Mutational analysis of a nanobody designed against Cas2

The target was the CRISPR-associated endonuclease Cas2 of a Micrarchaeota archaeon, with the sequence: MQILYLYDIKARNKREFNRVKRSFYYHLNKLALKRSSFRTKSALLIDGTKEQLLDAFFKRFGNKVEVYKVVAKSVEMF

The starting binder was a 119-residue nanobody (VHH), with the sequence: QVQLAETGGGLVQPGGARTLSCAASESDFLILRAGWYRQAPGKPRELVAEITIDGNTKYGDSLKGRFTISRDNAANTVNLQMNNLAPEDTALYYCNAYILEEGDGENYWGQGTQVTVSS

Predicted complex (target, then binder):
């Protein structure tokens, strides 16, 4: 089972956007996810065993980061 | 503000065992990294064990595999199992955690719990 997280940083202005972006990626890097998990800008493909971890992580950003979570049987790349 | 509470210290006989536990005051936090440090009188504080959110562990060189760090995500606690304790393990044991809250992270230190191994 694979989970695709699509996320978008929400901010009122450019200064807030940059601050949220820096904190978000700084802390995302601390999760030590495999490089292959990072598919495109703002997309993470995660093994189902890390679902609880990523859910908890995104929850810490509240309304500063909009997240869509897609539970998939399989994912193919062309 | 998050507070870290250490439990499990006390007096123990040589060869004995102890489990130290570190709990955050709230359950709405994500501990990205946590560890145990110790300081004996007249000595610098040293790393005992560290665990990251991805499960990687690191231990101080002097422990000879006697200590095990683990985390319980449901209880939001970080535990240190100490086995075959010896007088040189007598120290004040501190919990340290890097906690992500409200889109930012901070380091927190506990007040410490004393472990005394009597010879």
């Amino acid at each position: 089972m694979q989970i695709l997280y699509l996320y978008d940083i929400k901010a009122r202005n450019k200064r807030e956007f940059n601050r949220v972006k820096r904190s978000f990626y700084y802390h995302l890097n601390k999760l030590a996810l495999k490089r292959s998990s990072f598919r495109t800008k703002s997309a993470l493909l995660i093994d189902g065993t890390k679902e609880q971890l990523l859910d908890a992580f995104f929850k810490r950003f509240g309304n500063k980061v909009e997240v869509y979570k897609v539970v998939a049987k399989s994912v193919e790349m062309f | 503000q998050v507070q870290l509470a250490e439990t499990g210290g006390g007096l123990v006989q040589p060869g004995g065992a102890r489990t130290l536990s570190c709990a955050a005051s709230e359950s709405d936090f994500l501990i990205l990294r946590a560890g145990w440090y110790r300081q004996a009188p007249g000595k610098p504080r040293e790393l005992v064990a560290e665990i990251t959110i991805d499960g990687n562990t690191k231990y101080g060189d002097s422990l000879k595999g006697r200590f095990t760090i683990s985390r319980d995500n449901a209880a939001n606690t970080v535990n240190l199992q100490m086995n075959n304790l010896a007088p040189e393990d007598t120290a004040l044991y501190y919990c340290n955690a890097y906690i992500l809250e409200e889109g930012d992270g901070e380091n927190y230190w506990g007040q410490g719990t004393q472990v005394t191994v009597s010879s």

Residues are numbered sequentially along each chain, without an antibody numbering scheme. All structures and binding outcomes were computational predictions, and none was measured.

The site was a largely helical surface on which the target's Leu31, Leu53, Ala56, Phe57 and Phe61 lay among polar and basic residues, including Ser23, His27, Lys30, Arg60 and Lys64. The starting binder met it with Asp28, Leu30 and Leu32 of CDR1, Ile53 of CDR2, and Tyr98, Leu100 and several backbone groups of CDR3. Each trial mutated the best design then available, called the baseline, and was compared with it.

1. For G103E in the binder's CDR3, the predicted verdict was improved binding. Gly103 had offered only backbone hydrogen bonds, to the target's Ser23 and Arg60. Glu103 kept these, formed salt bridges with Arg19 and Lys64, and lay against Phe61 and Lys64. The gain plausibly came from bringing a carboxylate to a basic patch without disturbing the backbone, and the mutation entered the baseline.

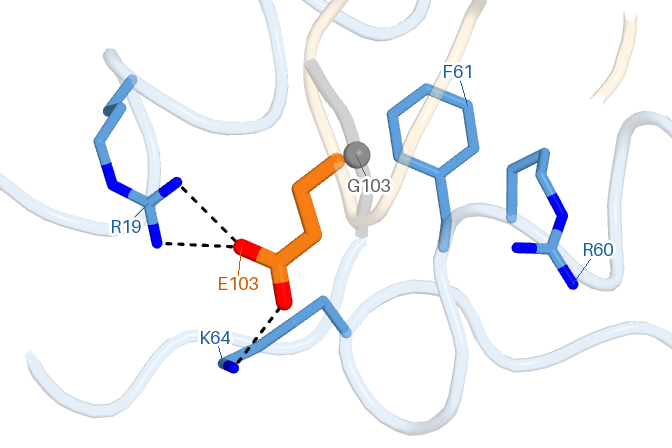
G103E is shown with the target's Arg19, Arg60, Phe61 and Lys64, with the old side chain in gray, the new one in orange and target residues in blue. Here and below, any dashes link polar atoms that lie close in one sampled model; a bond that most other predictions lack is treated as absent in the text.

2. D104A, at the next CDR3 position, probably impaired binding, according to the prediction. Aspartate and alanine alike only grazed the target's Ser23 and His27, so direct contacts did not explain the loss. Negative charge near this basic surface may have helped at a distance. Asp104 was retained.

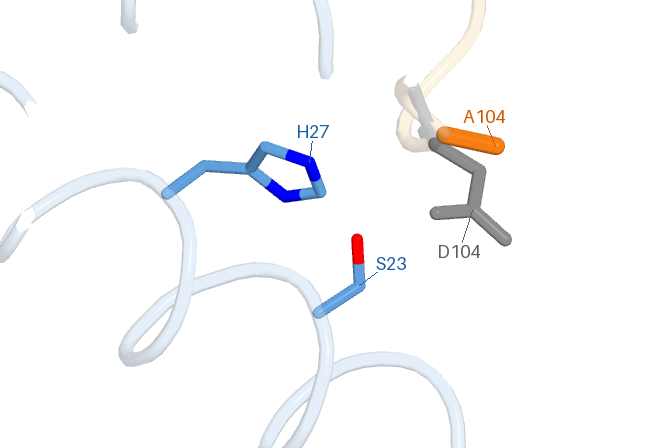
D104A is shown beside the target's Ser23 and His27.

3. Applied to the baseline, D54N in CDR2 was predicted to disfavor binding strongly. Asp54 had rested against the target's Ala32, whereas the variant could not be placed reliably on the target. That modest contact hardly accounted for so large an effect. Because asparagine is similar in size but neutral, the charge or the hydrogen-bond acceptors of the carboxylate may have mattered. The variant was discarded.

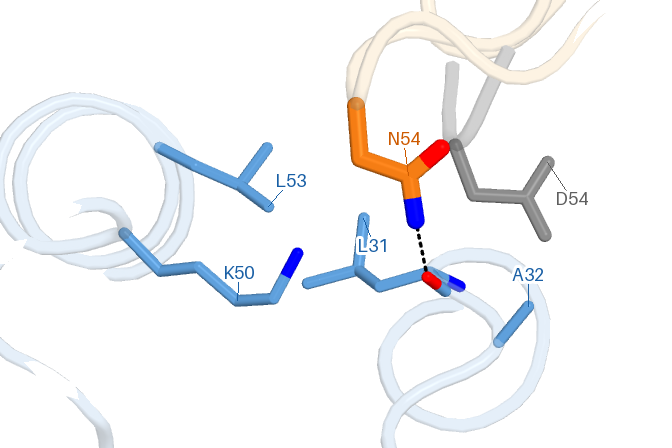
D54N is shown with the target's Leu31, Ala32, Lys50 and Leu53.

4. With Y98S/G105S installed in CDR3, the nanobody was expected to be a far inferior binder. Tyr98 had hydrogen-bonded to the target's His27 and leaned on His27 and Lys30, while the Gly105 backbone also bonded to His27. No dependable complex emerged for the variant, which was dropped. Serine lacks the reach and ring surface of tyrosine and is less flexible than glycine, so either mutation could have loosened the hold on His27.

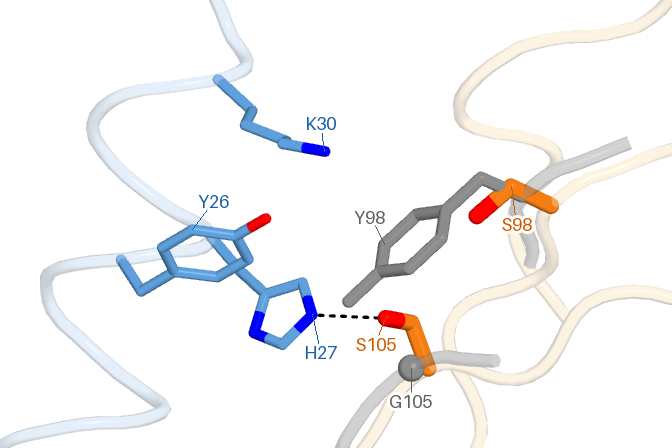
Y98S/G105S is shown with the target's Tyr26, His27 and Lys30.

5. The D104F variant was predicted to bind less avidly than the baseline. Asp104 had lain at the fringe of the target's Ser23 and His27, and with phenylalanine the binding geometry became uncertain. Since a small and a large nonpolar residue had both fared worse, the missing charge seemed a likelier cause than size. The baseline stood.

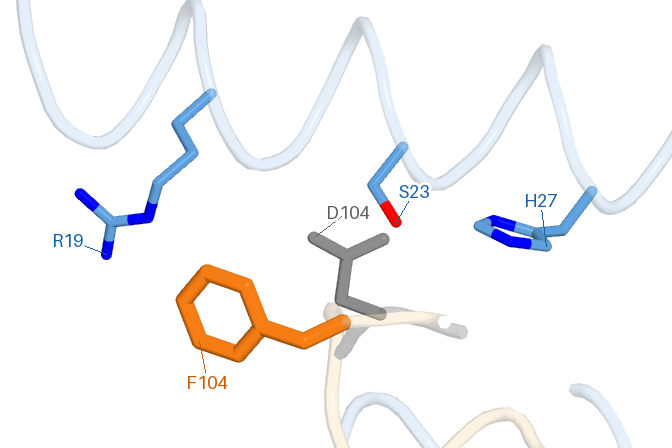
D104F is shown near the target's Arg19, Ser23 and His27.

6. The L100Y/E103T variant was computed to lose much of its affinity. Leu100 of CDR3 had nestled among the target's His27, Phe57, Arg60 and Phe61, and Glu103 had paired with Arg19 and Lys64. Tyrosine may have crowded the leucine's niche, and threonine could not form salt bridges. The variant had no well-defined placement and was rejected, with the two effects left unseparated.

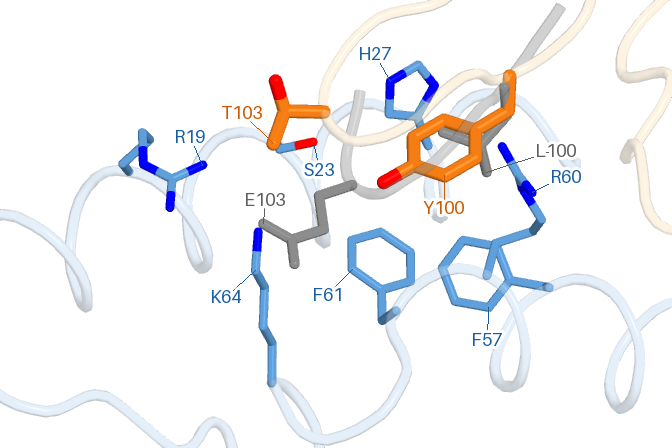
L100Y/E103T is shown with the target's Arg19, Ser23, His27, Phe57, Arg60, Phe61 and Lys64.

7. For F29I/D54N/D104E, spanning all three CDRs, the predicted verdict was much worse binding, and the set was not kept. Phe29 had brushed the target's Arg60, Asp54 had contacted Ala32, and Asp104 had skirted Ser23 and His27. The variant yielded no trustworthy complex. D54N had done comparable damage alone, so the result said little about its companions.

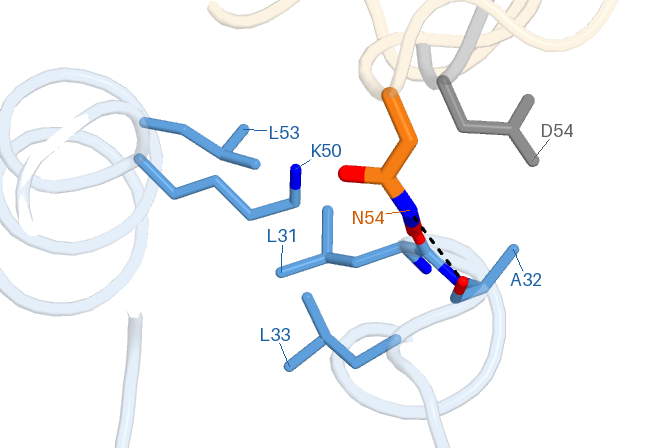
D54N is shown with the target's Leu31, Ala32, Leu33, Lys50 and Leu53.

8. F29I/E102N probably improved binding, as modelled, and the pair joined the baseline. Position 29 in CDR1 and position 102 in CDR3 each made only glancing contact with the target's Arg60, both before and after. The contacts therefore did not explain the gain. An indirect effect on loop shape was possible, but neither mutation could be credited individually.

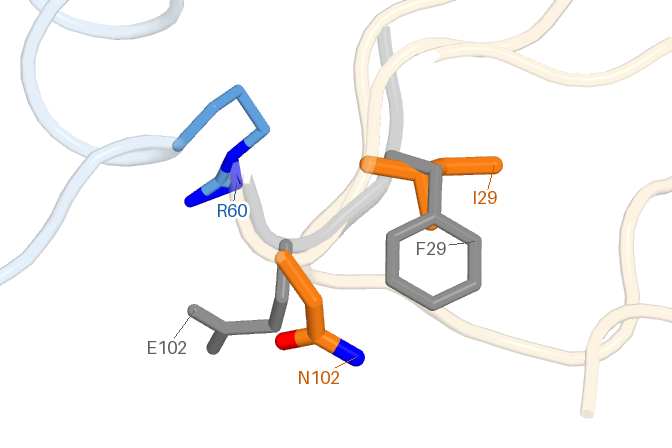
F29I/E102N is shown beside the target's Arg60.

9. Applied to the new baseline, T57K in CDR2 was predicted to be essentially binding-neutral. Neither threonine nor lysine made lasting contact with the target, which probably explained why an added positive charge was tolerated despite the basic site. Thr57 stayed.

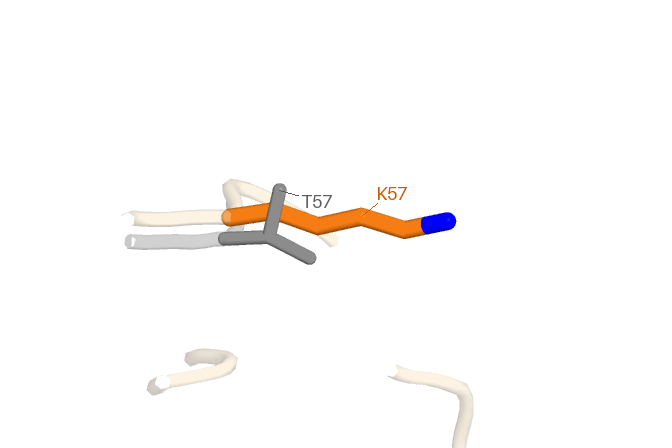
T57K is shown with no target residue close enough to be drawn.

10. With L30Y/L32F/I53M installed, the nanobody was expected to be a much poorer binder. Its Leu30 had covered the target's Leu53, Phe57 and Arg60, its Leu32 had met His27 and Lys30, and its Ile53 had lain against the target's Leu31 and Leu53. The variant could not be positioned with confidence and was set aside. Two aromatic rings and a longer, flexible methionine may have spoiled the fit of these branched aliphatic residues, although no single culprit was isolated.

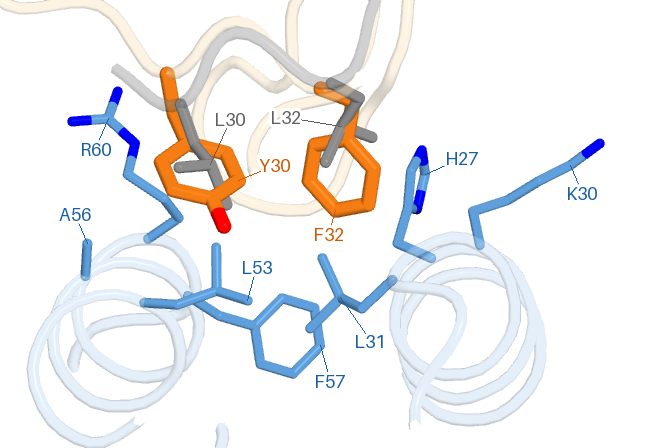
L30Y/L32F is shown with the target's His27, Lys30, Leu31, Leu53, Ala56, Phe57 and Arg60.

11. The Y98R/L100R variant was predicted to bind far less avidly than the baseline. Tyr98 and Leu100 had both engaged the target's His27, with Leu100 also reaching Phe57, Arg60 and Phe61. The arginines gave no reliable arrangement and were not adopted. They presumably traded close packing for positive charge beside Arg60, including a charged group where the phenylalanines would favor a nonpolar one.

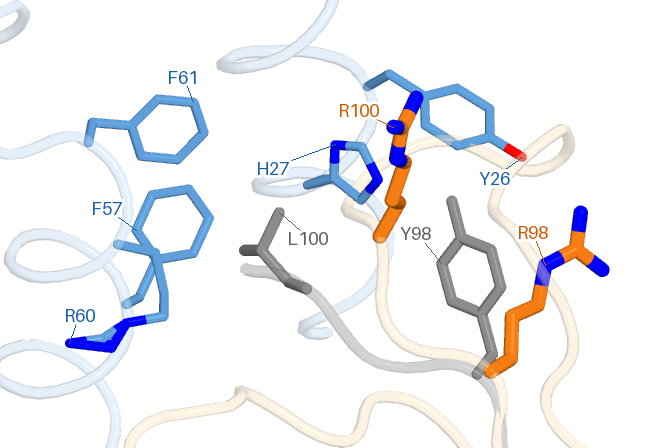
Y98R/L100R is laid onto the earlier design's pose, with the target's Tyr26, His27, Phe57, Arg60 and Phe61.

12. The I53E/L100E variant was computed to lose affinity heavily and was discarded. The binder's Ile53 had contacted the target's Leu31 and Leu53, and Leu100 had sat against His27, Phe57, Arg60 and Phe61. No convincing complex remained. Acidity was apparently not helpful everywhere on this basic target, probably because burying a carboxylate against nonpolar side chains strips it of water with little compensation.

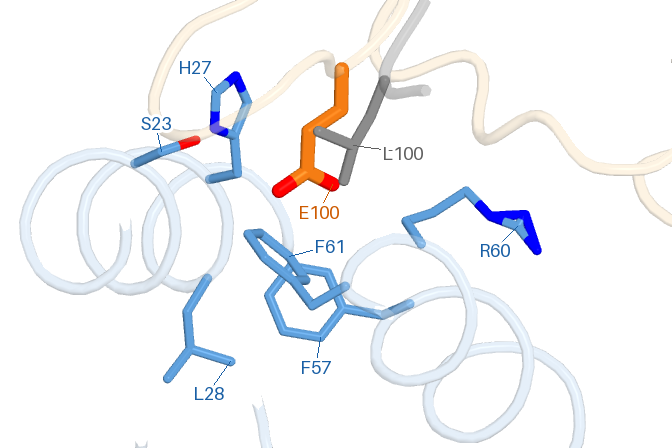
L100E is laid onto the earlier design's pose, with the target's Ser23, His27, Leu28, Phe57, Arg60 and Phe61.

13. For I53V/D104E/E106N, the predicted verdict was improved binding, and all three were carried forward. The shorter Val53 kept contact with the target's Leu31 but no longer reached its Leu53. Glu104, one methylene longer than aspartate, exchanged marginal contact with Ser23 and His27 for a salt bridge to Arg19. Position 106 in CDR3 had no persistent contact in either form. The new bridge was a plausible source of the gain and fitted the losses with neutral residues at 104, but D104E was never tested alone.

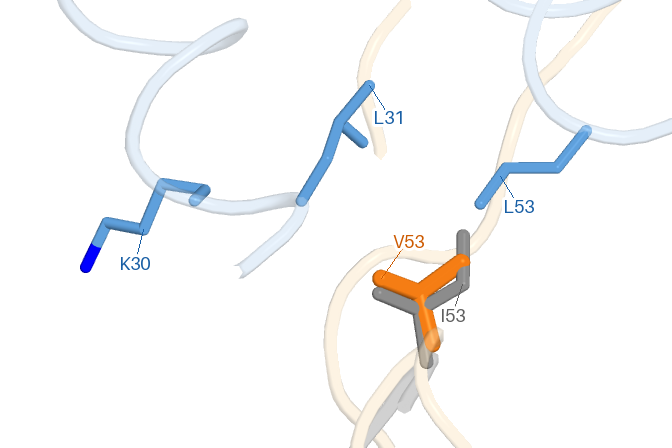
I53V is shown with the target's Lys30, Leu31 and Leu53.

14. L30M/E103D/G105A probably impaired binding severely, on the computed evidence. Leu30 had lain on the target's Leu53, Phe57 and Arg60, Glu103 had bridged Arg19 and Lys64, and Gly105 by now only skimmed His27. The variant lacked a credible placement and was rejected. Although each mutation was conservative, aspartate may have fallen short of the basic residues, methionine may have fitted less snugly, or alanine may have constrained the loop.

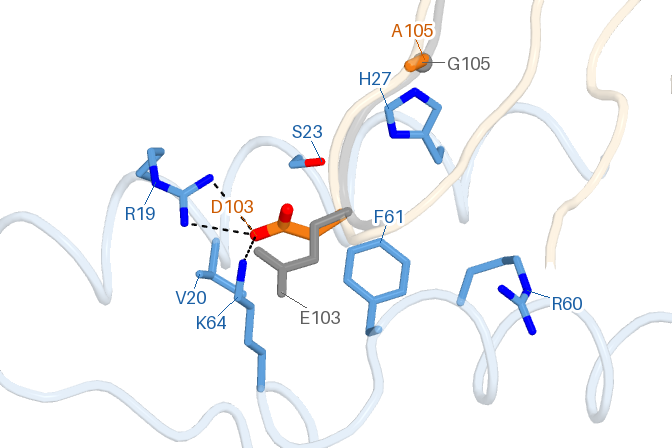
E103D/G105A is shown with the target's Arg19, Val20, Ser23, His27, Arg60, Phe61 and Lys64.

15. Applied to the baseline, L30A was predicted to disfavor binding strongly. A methyl group could hardly replace the leucine's coverage of the target's Leu53, Phe57 and Arg60, and the modelled complex became unreliable. This single mutation isolated the importance of Leu30, most likely as a hydrophobic anchor, and leucine was retained.

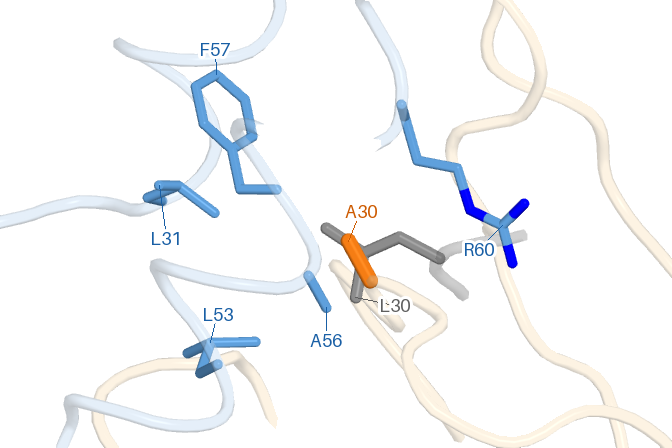
L30A is shown with the target's Leu31, Leu53, Ala56, Phe57 and Arg60.

16. With E103P/N106D installed, the nanobody was expected to be a markedly inferior binder. Glu103 had combined salt bridges to the target's Arg19 and Lys64 with backbone hydrogen bonds to Ser23 and Arg60, whereas Asn106 had no stable contact. Proline lacks both the charge and a backbone amide hydrogen, making it the likelier, though unproven, cause. The variant found no secure orientation and was dropped.

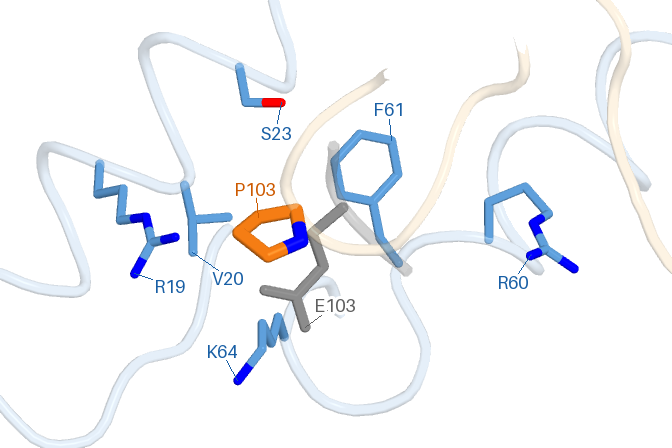
E103P is shown with the target's Arg19, Val20, Ser23, Arg60, Phe61 and Lys64.

17. The Y98R/L100Y/E103D variant was predicted to bind much less avidly than the baseline, which was left unchanged. The mutations altered Tyr98 at the target's His27, Leu100 against Phe57 and Phe61, and Glu103 between Arg19 and Lys64, leaving the complex poorly defined. Each had already appeared in another unfavorable combination, consistent with a demanding CDR3 contact surface but without apportioning the loss.

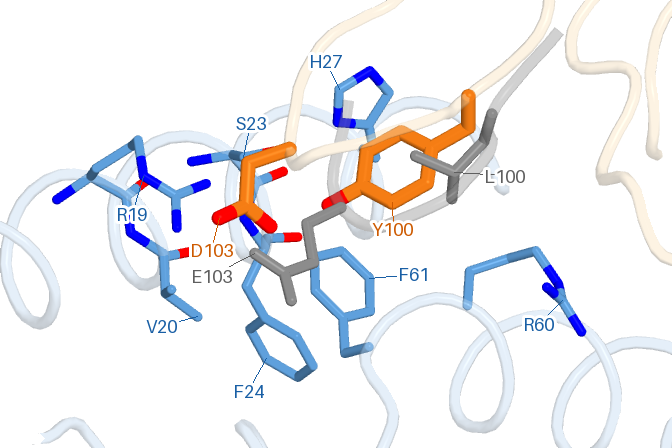
L100Y/E103D is laid onto the earlier design's pose, with the target's Arg19, Val20, Ser23, Phe24, His27, Arg60 and Phe61.

18. The L30R/D54N/G105L variant was computed to lose a great deal of affinity and was rejected. Leu30 had covered the target's Leu53, Phe57 and Arg60, Asp54 had met Ala32, and Gly105 had grazed His27. No reliable binding mode was found. Arginine might repel Arg60 and leucine might crowd the CDR3 loop, but D54N alone could have sufficed.

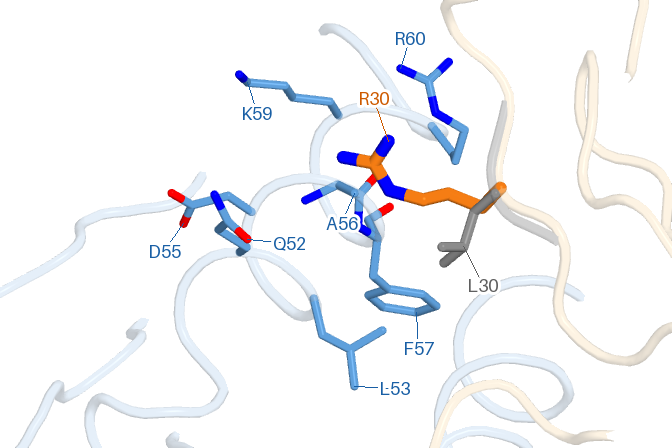
L30R is laid onto the earlier design's pose, with the target's Gln52, Leu53, Asp55, Ala56, Phe57, Lys59 and Arg60.

The best design came from trial 13 and carried F29I/I53V/E102N/G103E/D104E/E106N. It was predicted to bind far better than the starting nanobody, although its interface was modelled with only moderate confidence. Its sequence was: QVQLAETGGGLVQPGGARTLSCAASESDILILRAGWYRQAPGKPRELVAEITVDGNTKYGDSLKGRFTISRDNAANTVNLQMNNLAPEDTALYYCNAYILENEEGNNYWGQGTQVTVSS

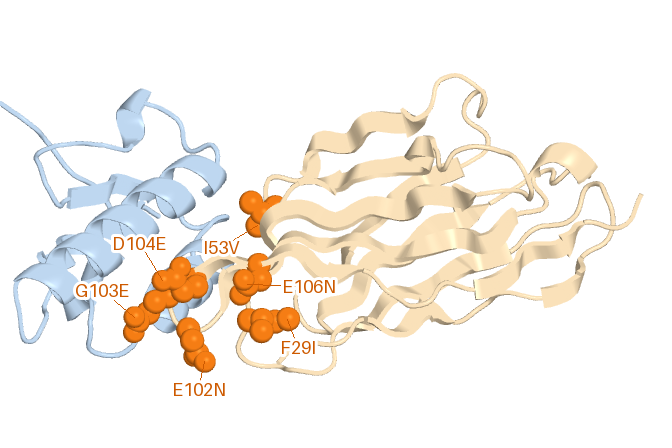
The final complex is shown with the target in pale blue, the binder in pale orange and side chains that differ from the start as orange spheres.

Overall, the predictions favored a binder that covered the target's nonpolar surface with aliphatic side chains and met the adjacent basic residues with long acidic ones. In the binder, that meant leucine at 30 against the target's Leu53, Phe57 and Arg60, leucine at 100 against His27, Phe57 and Phe61, and valine or isoleucine at 53 against Leu31. Tyr98 and Leu32 completed the hold on His27. Glutamate was favored at 103, facing Arg19 and Lys64, and less certainly at 104, facing Arg19. The evidence from single mutations was clearest for Leu30, Asp54 and Glu103, while position 57 tolerated lysine. The binder's Arg33 remained close to the like-charged Lys30 of the target and was never varied.

The predictions argued against truncating Leu30, replacing Asp54 with asparagine, or putting nonpolar residues at 104. Combinations that placed charged or aromatic residues at the aliphatic contacts, replaced Tyr98, shortened Glu103 or enlarged Gly105 were also disfavored, though their individual contributions remained unresolved.